# Editing a minibinder against RNA 2',3'-cyclic phosphodiesterase

The target was RNA 2',3'-cyclic phosphodiesterase from Alphaproteobacteria.

Target sequence: MYRLFAALPVPPEISAPLRKLQKDLPGASWRPEENFHVTLCFYGELSDTQARDLDELLGEIEADAFDLRVEGMGWFGRREPSAVWARIGESDELRALASQCERAARRLGIPLEKHPFTPHITLAYLHGTPLDTVRDWTEAHQAHRSAPFRASLFHLYASIPRRSGGPSRYDPMADYPLRDLRAGFD

Starting binder sequence: MEFRLVLSYPPYRFFLSPEGRVKIYNVDQNMEREGEFPERFLRRLAKYVEDPEVKRKIAALIEILR

Computed backbone of the complex, before any changes:
Amino acid sequence: MYRLFAALPVPPEISAPLRKLQKDLPGASWRPEENFHVTLCFYGELSDTQARDLDELLGEIEADAFDLRVEGMGWFGRREPSAVWARIGESDELRALASQCERAARRLGIPLEKHPFTPHITLAYLHGTPLDTVRDWTEAHQAHRSAPFRASLFHLYASIPRRSGGPSRYDPMADYPLRDLRAGFD
Amino acid sequence: MEFRLVLSYPPYRFFLSPEGRVKIYNVDQNMEREGEFPERFLRRLAKYVEDPEVKRKIAALIEILR
């Protein structure tokens, strides 16, 4: 059984500048650029039947495409920092889409972890990095801003651990378009 | 094994190989990838499409993918 999550992809014009920031932080296990994403909902380990039912419910979601921006940096793990990430700016549309993805899980009885809504792109997991080092790194990059990028679809991914260790591989299981009103006005 | 453009509906361009494999390019993502379930994605996309000509092209592509 695979661990599944729904997420938005990050285009190269956003991910390439972030890739360039992935340095000068001791203990960082930097995520590969191809793994950058904005998580909508983490479902965890699901049976094949649950995954099929989830895919059907996610396919019923109807939402308009919207813009997102990177706006600064943050970290998780108060005393023992566990991750640094690029912050996604406030978006009612993103919050609504994430809520719809969570509703699909609830309709299937899939338990969800409770977290404050903190949309982000994970840049590193941290191993033994002192708190003040993490704070200094995030402050040094707090002015980072991106151009807007378009959320025009989202994916259901399977996270597959590598036998040799290192970052997991994310395999797309399904793709879900959002309504793009621009498509009607070529 | 050559992919050819068979449907253009922004932000997507759909390419089809002679073997029936589908590649999807998303202009907003500047990324190509081979769709895992191209028929399902096309059916979902069709729900948003109002242009009858585009609807017919999607239906034809779905039929090829069966």

All structures and binding outcomes here were computed predictions, not measurements.

## Round 1: Phe37→Arg/Tyr48→Arg

Both edits lay in the binder's helix, where Phe37 rested on target Met173 and Tyr48 lay against target Glu62, Pro177, Leu178 and Arg179. Set against the starting design, the first reference, the variant came out far behind in predicted affinity.

No reliable binding arrangement emerged. Trading an aromatic ring for a positive charge beside target Arg179 was a plausible cause, although the two edits were not separated.

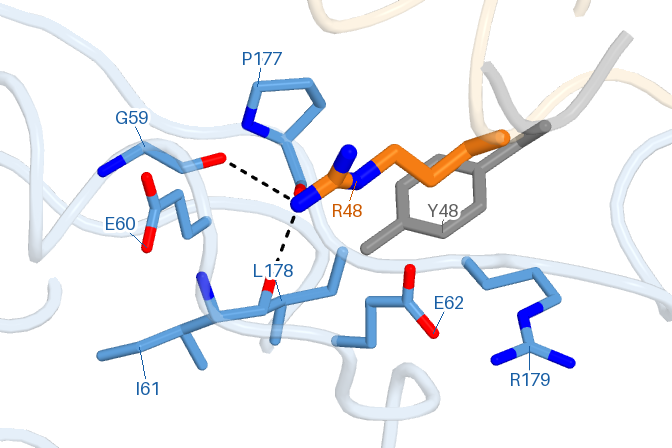
Tyr48→Arg near target Glu62, Pro177, Leu178 and Arg179, with the old side chain gray, the new one orange and target residues blue. Each close-up shows one of several predicted models, with close polar atoms joined by dashes; the text counts only contacts that most of the models share.

## Round 2: Val27→Ser

Binder Val27 sat in a loop and had no consistent contact with the target. With serine there, predicted affinity rose, and the variant became the reference.

Ser27 made no lasting contact either, but binder Asp28 now touched target Ser152, and binder Glu50 formed a salt bridge with target Arg179. Any benefit was probably indirect, perhaps because a small polar residue suited the loop better than branched valine.

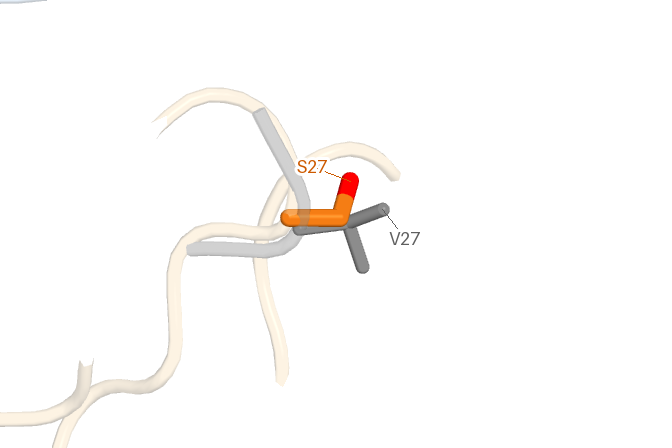
Val27→Ser, with no target residue near enough to be drawn.

## Round 3: Arg40→Lys/Lys47→His

In the binder's helix, Arg40 formed a salt bridge with target Asp55, while Lys47 only grazed target Gly59 and Glu62. Under these edits, modelled affinity held about steady, and the reference was kept.

Lys40 preserved the bridge, suggesting that either positive side chain could serve. His47 hydrogen-bonded to target Glu62, but the bridge from binder Glu50 to target Arg179 disappeared, so gains and losses may have cancelled.

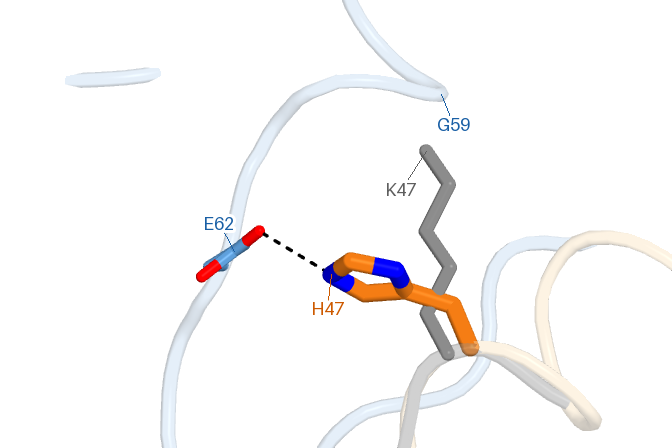
Lys47→His beside target Gly59 and Glu62.

## Round 4: Tyr12→Trp/Phe37→Arg

Tyr12, on the binder's second strand, hydrogen-bonded to the backbone of target Ser152, and helical Phe37 now only brushed target Met173. Putting in both edits raised predicted affinity, and both were carried forward.

Trp12 spread over target Ser152, Leu153 and Pro177 and hydrogen-bonded to the Asp180 backbone, while Arg37 found no regular partner. The larger ring, covering a partly nonpolar patch, was the likelier contributor, though it was not tested alone. Arginine's acceptance at 37 also cast suspicion on Tyr48→Arg in round 1.

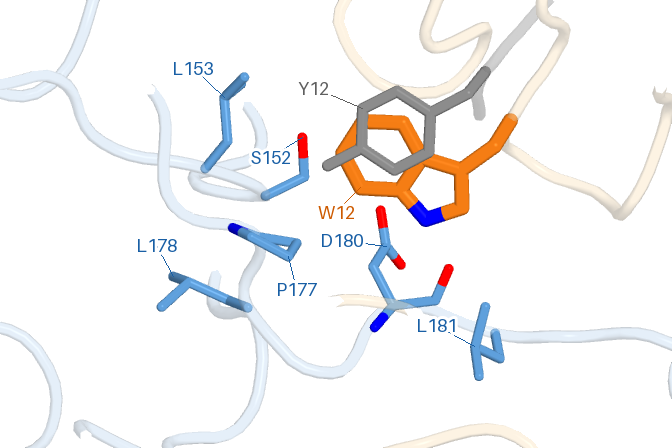
Tyr12→Trp among target Ser152, Leu153, Pro177 and Asp180.

## Round 5: Arg33→Leu/Phe41→Tyr

Arg33, on the binder's fourth strand, lay against target His155 and Pro172 and formed a salt bridge with Asp175. Helical Phe41 nestled among target Leu153, Asp175, Tyr176 and Pro177. Together, the edits pushed predicted binding sharply downward.

Leu33 still touched target Asp175 but could not pair with its charge. Tyr41 kept the same neighbors while bringing a hydroxyl into a site that may have had no partner for it. Either change could have been responsible, and neither was kept.

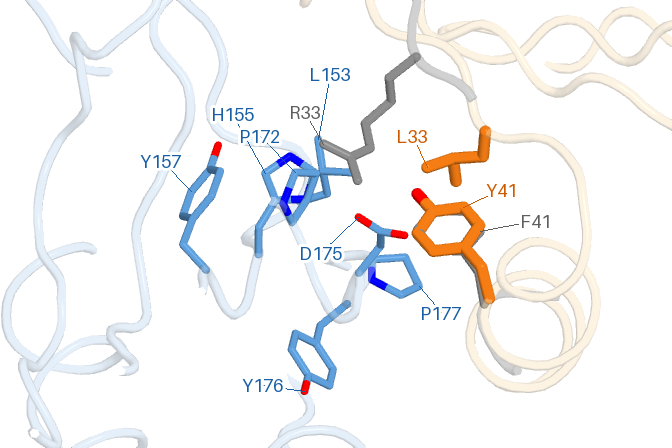
Phe41→Tyr and Arg33→Leu with target Leu153, His155, Pro172, Asp175, Tyr176 and Pro177.

## Round 6: Phe41→Glu/Leu45→Phe

Binder Phe41 covered target Leu153 and Asp175 through Pro177, and Leu45, a helical turn away, also leaned on Pro177. The double change hurt predicted binding badly and was dropped.

The binder docked differently, with Glu41 lacking any stable contact and Phe45 lying on target Arg3. A carboxylate would be costly to bury beside target Leu153 and the acidic Asp175, although extra bulk at 45 may also have dislodged the helix.

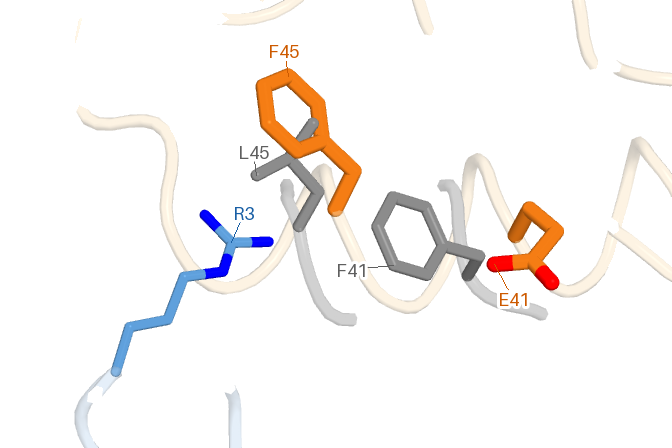
Phe41→Glu and Leu45→Phe with target Arg3, the old binder superimposed on the new pose.

## Round 7: Pro11→Asn/Asn30→Asp

Pro11, in the loop between the binder's first two strands, rested on target Asp180. Asn30, on the fourth strand, skimmed target Pro12 and Glu13. The variant came out behind the reference in predicted affinity and was set aside.

Asn11 only grazed target Ser152 and Asp180, Asp30 hardly reached target Pro12, and binder Trp12 and Met31 lost some packing. The loop may have shifted, or the new negative charge may have been unwelcome near target Glu13.

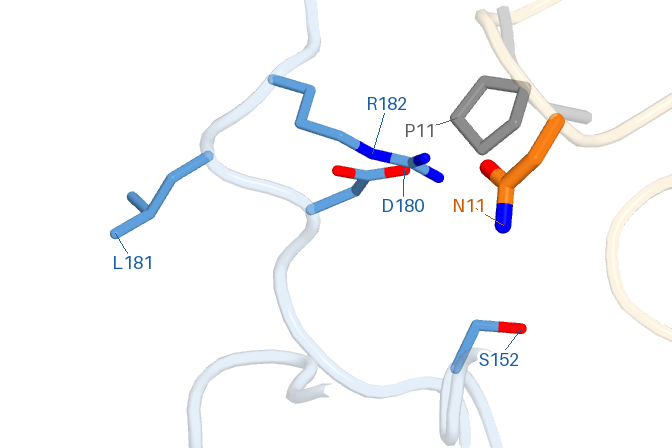
Pro11→Asn near target Ser152, Asp180 and Arg182.

## Round 8: Phe41→Lys

This edit replaced only the binder's Phe41, the ring seated against target Leu153, Asp175, Tyr176 and Pro177. Predicted affinity fell steeply, and the reference stood.

The complex could no longer be modelled with confidence. Lysine might in principle have paired with target Asp175, but the site appeared to need a flat, nonpolar surface more than a complementary charge. With no accompanying edit, the loss belonged to position 41.

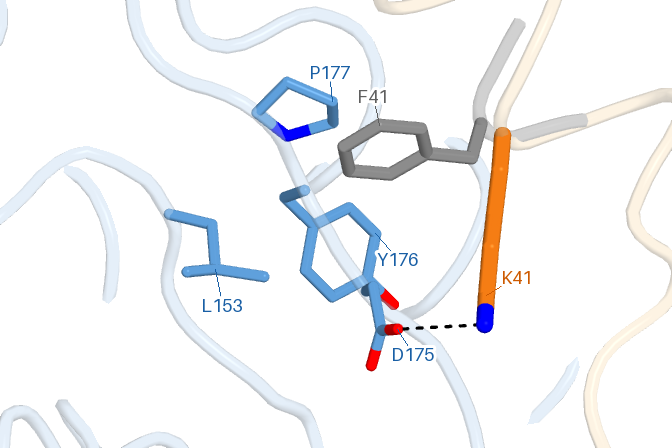
Phe41→Lys with target Leu153, Asp175, Tyr176 and Pro177.

## Round 9: Ser8→Glu/Asp28→Asn

Ser8, on the binder's first strand, had no regular target contact. Loop residue Asp28 touched target Arg150 and formed a salt bridge with Arg182, but also sat near the like-charged Asp180. Under these edits, computed affinity went up, giving a new reference.

Asn28 stayed against target Arg150 and hydrogen-bonded to Asp180 and the Leu181 backbone. Swapping repulsion for hydrogen bonding may have outweighed the lost bridge. Glu8 did not engage the target, though an indirect contribution remained possible.

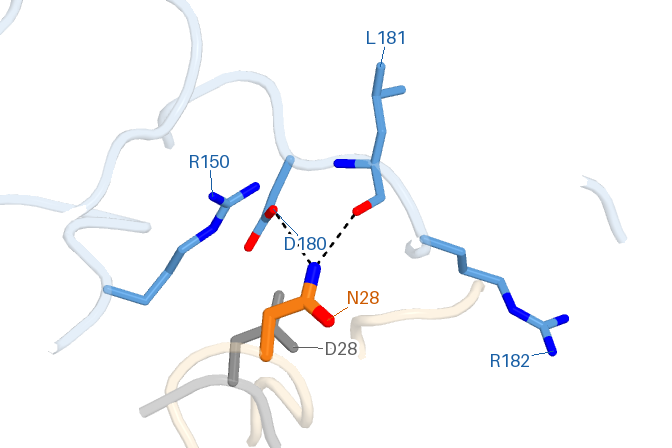
Asp28→Asn beside target Arg150, Asp180, Leu181 and Arg182.

## Round 10: Pro11→Asp

The binder's loop residue Pro11 still lay against target Asp180. When aspartate was put in its place, predicted affinity dropped heavily, and the variant was discarded.

Asp11 sat close to target Asp180 with no compensating salt bridge. In this loop, with binder Pro10 restricting the backbone next door, the two negative charges may have been unable to avoid each other.

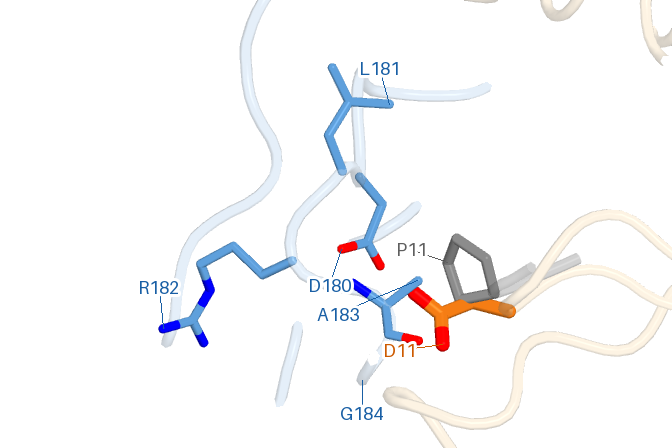
Pro11→Asp near target Asp180, Leu181 and Arg182.

## Round 11: Glu36→Met/Tyr48→Asp

In the binder's helix, Glu36 touched target Pro172 and Met173, and its backbone hydrogen-bonded to Asp175. Tyr48 lay on target Glu62 and Pro177 through Arg179, hydrogen-bonding to the backbones of Ala63 and Pro177. The pair drove predicted binding far downward and was not retained.

Met36 kept the backbone bond and rested on target Met173 and Ala174, whereas Asp48 touched only Arg179. Losing tyrosine's reach, ring and hydrogen bonds seemed the more probable cause.

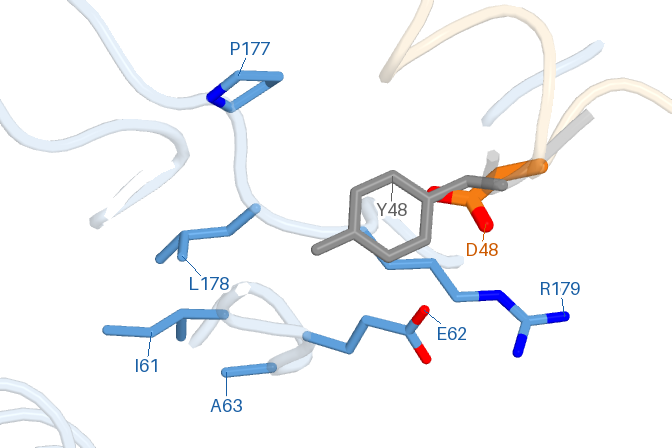
Tyr48→Asp with target Glu62, Ala63, Pro177, Leu178 and Arg179.

## Round 12: Pro10→Gly/Pro11→Asp

Both prolines of the binder's first loop were replaced. Pro10 had only skimmed target Arg182, while Pro11 had rested on Asp180. The change helped predicted binding, and the variant became the reference.

Gly10 made little contact. Asp11 remained near the charge of target Asp180, but now hydrogen-bonded to that residue through its own backbone and formed a salt bridge with Arg182. Since Pro11→Asp alone had fared poorly, glycine's flexibility probably let the loop settle differently. The effect of an edit evidently depended on its neighbor.

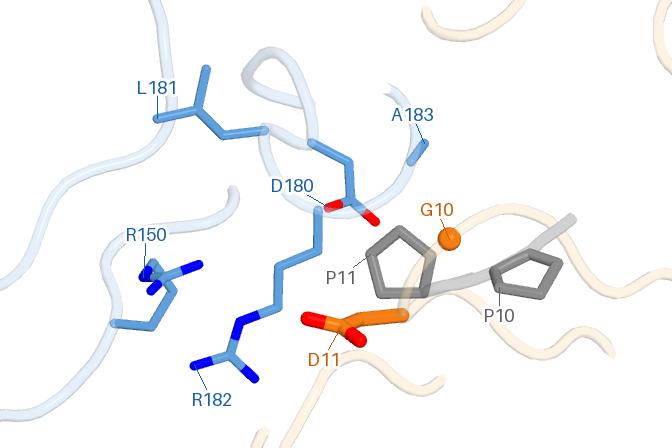
Pro10→Gly and Pro11→Asp beside target Asp180, Arg182 and Ala183.

## Round 13: Arg37→His/Tyr48→Phe

By now, binder Arg37 formed a salt bridge with target Asp175, touched Met173 and hydrogen-bonded to the Pro172 backbone. Binder Tyr48 retained its packing and its bonds to the target Ala63 and Pro177 backbones. The variant's predicted affinity came out far behind that of the reference, which was kept.

His37 scarcely reached target Met173. Phe48 preserved the ring's packing but lost the hydrogen bonds, hinting that the hydroxyl mattered, although the loss at 37 confounded the comparison.

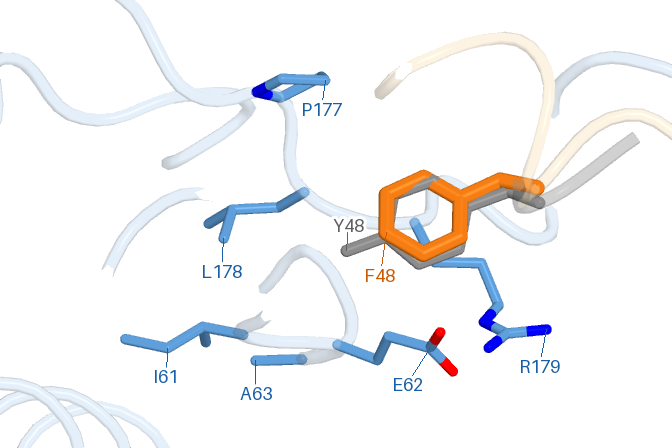
Tyr48→Phe with target Glu62, Ala63, Pro177, Leu178 and Arg179.

## Round 14: Tyr9→Lys/Arg37→Asn

Tyr9, on the binder's first strand, leaned on target Ala183, and helical Arg37 engaged target Pro172, Met173 and Asp175. For this variant, expected affinity fell a long way, and the reference was unchanged.

Asn37 merely brushed its target neighbors. Lys9 lay against target Gly184 and Phe185, and binder Asp11 lost its backbone bond to target Asp180. Rearrangement around the binder's first loop may have been costly, but the edits could not be weighed separately.

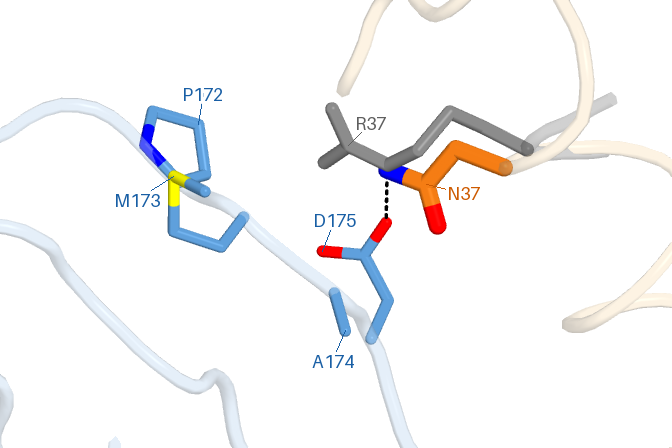
Arg37→Asn near target Pro172, Met173, Ala174 and Asp175.

## Round 15: Asp11→Gly/Arg37→Ala

Each of these binder residues held a salt bridge, loop Asp11 with target Arg182 and helical Arg37 with target Asp175. Under the two edits, predicted affinity held roughly steady, so the reference stayed.

Gly11 and Ala37 made only glancing contacts, while binder Asn26 regained a hydrogen bond to target Asp180. The bridges appeared dispensable, perhaps partly because the repulsion between Asp11 and target Asp180 vanished too. That pointed toward Tyr48→Phe and Tyr9→Lys in the preceding rounds, without isolating either.

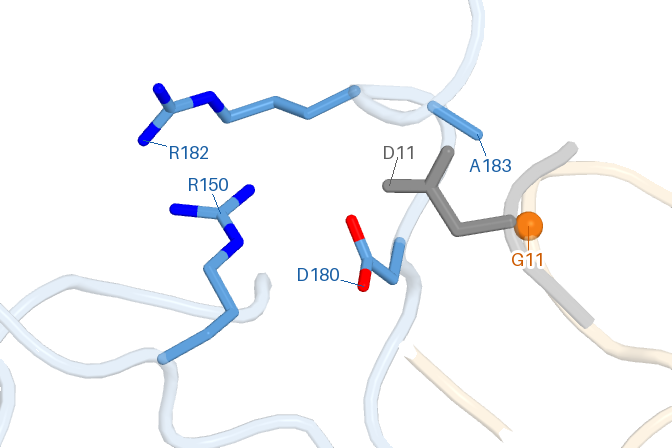
Asp11→Gly near target Asp180, Arg182 and Ala183.

## Round 16: Phe41→Arg/Arg44→Leu

Binder Phe41 occupied its site beside target Leu153 and Pro177. A helical turn along, Arg44 formed a salt bridge with target Asp55, hydrogen-bonded to the Asp55 and Asp175 backbones, and lay against Gly59, Tyr176 and Pro177. Putting in both edits greatly lowered predicted affinity, and neither was kept.

No dependable complex was obtained. The swap placed charge where nonpolar packing had been and removed it where polar bonds had been, so both sites were probably mismatched.

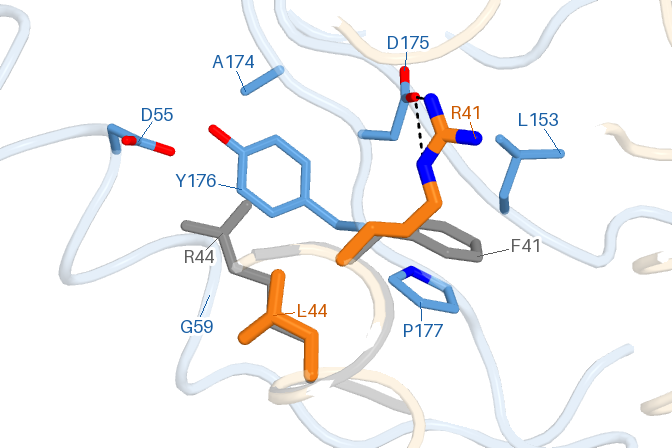
Phe41→Arg and Arg44→Leu with target Asp55, Gly59, Leu153, Asp175, Tyr176 and Pro177.

## Round 17: Arg44→Lys

This edit kept the positive charge of binder Arg44, which linked target Asp55 to the segment from Asp175 to Pro177. It pushed predicted binding strongly downward, leaving the reference in place.

Lys44 still touched target Pro177, but turned to the backbones of Gly59 and Ile61 and gave up Asp55 and Asp175. Charge alone was evidently insufficient: arginine's broad, planar guanidinium group probably spanned partners that a single amine could not.

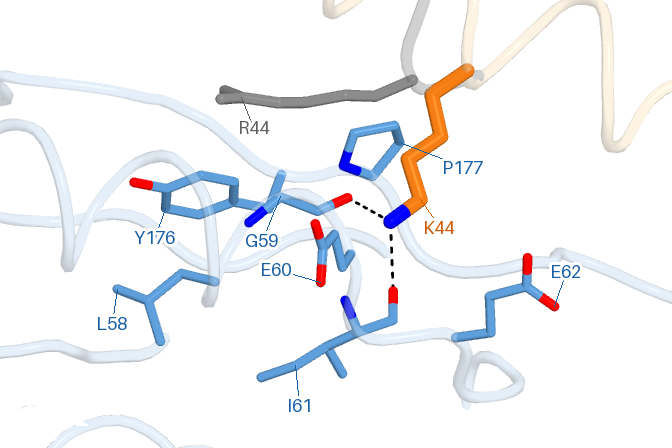
Arg44→Lys near target Gly59, Ile61, Tyr176 and Pro177.

## The best design and what the target wants

The best design came from round 12 and carried Ser8→Glu/Pro10→Gly/Pro11→Asp/Tyr12→Trp/Val27→Ser/Asp28→Asn/Phe37→Arg. Its interface was confidently modelled, and its predicted binding far exceeded that of the start.

Final binder sequence: MEFRLVLEYGDWRFFLSPEGRVKIYNSNQNMEREGERPERFLRRLAKYVEDPEVKRKIAALIEILR

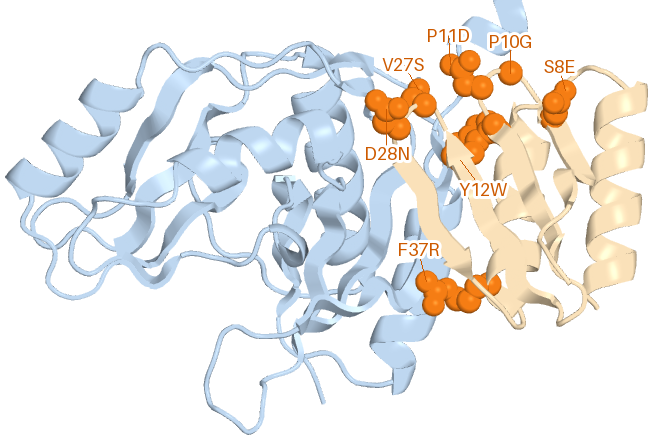
The final complex, with the target pale blue, the binder pale orange and the side chains that differ from the start as orange spheres.

The predictions favored an interface carried by the binder's helix against target Asp175 through Arg179. Binder position 41 wanted phenylalanine's nonpolar ring beside target Leu153 and Pro177, and position 44 wanted arginine, reaching to target Asp55. At 48, tyrosine offered both packing and hydrogen bonds to the target backbone. Single edits supported the first two preferences, while the third rested on paired edits.

Around this core, the favored designs had a large aromatic at binder position 12, leucine at 45 against target Pro177, arginine at 33 facing target Asp175, and tyrosine at 9. They also had serine at 27, a neutral amide at 28 and flexible glycine at 10. Lysine appeared acceptable at 40, and the salt bridges from 11 and 37 seemed optional.

The predictions argued against charge at binder position 41, lysine at 44, replacing Tyr48, and aspartate at 11 while proline remained at 10.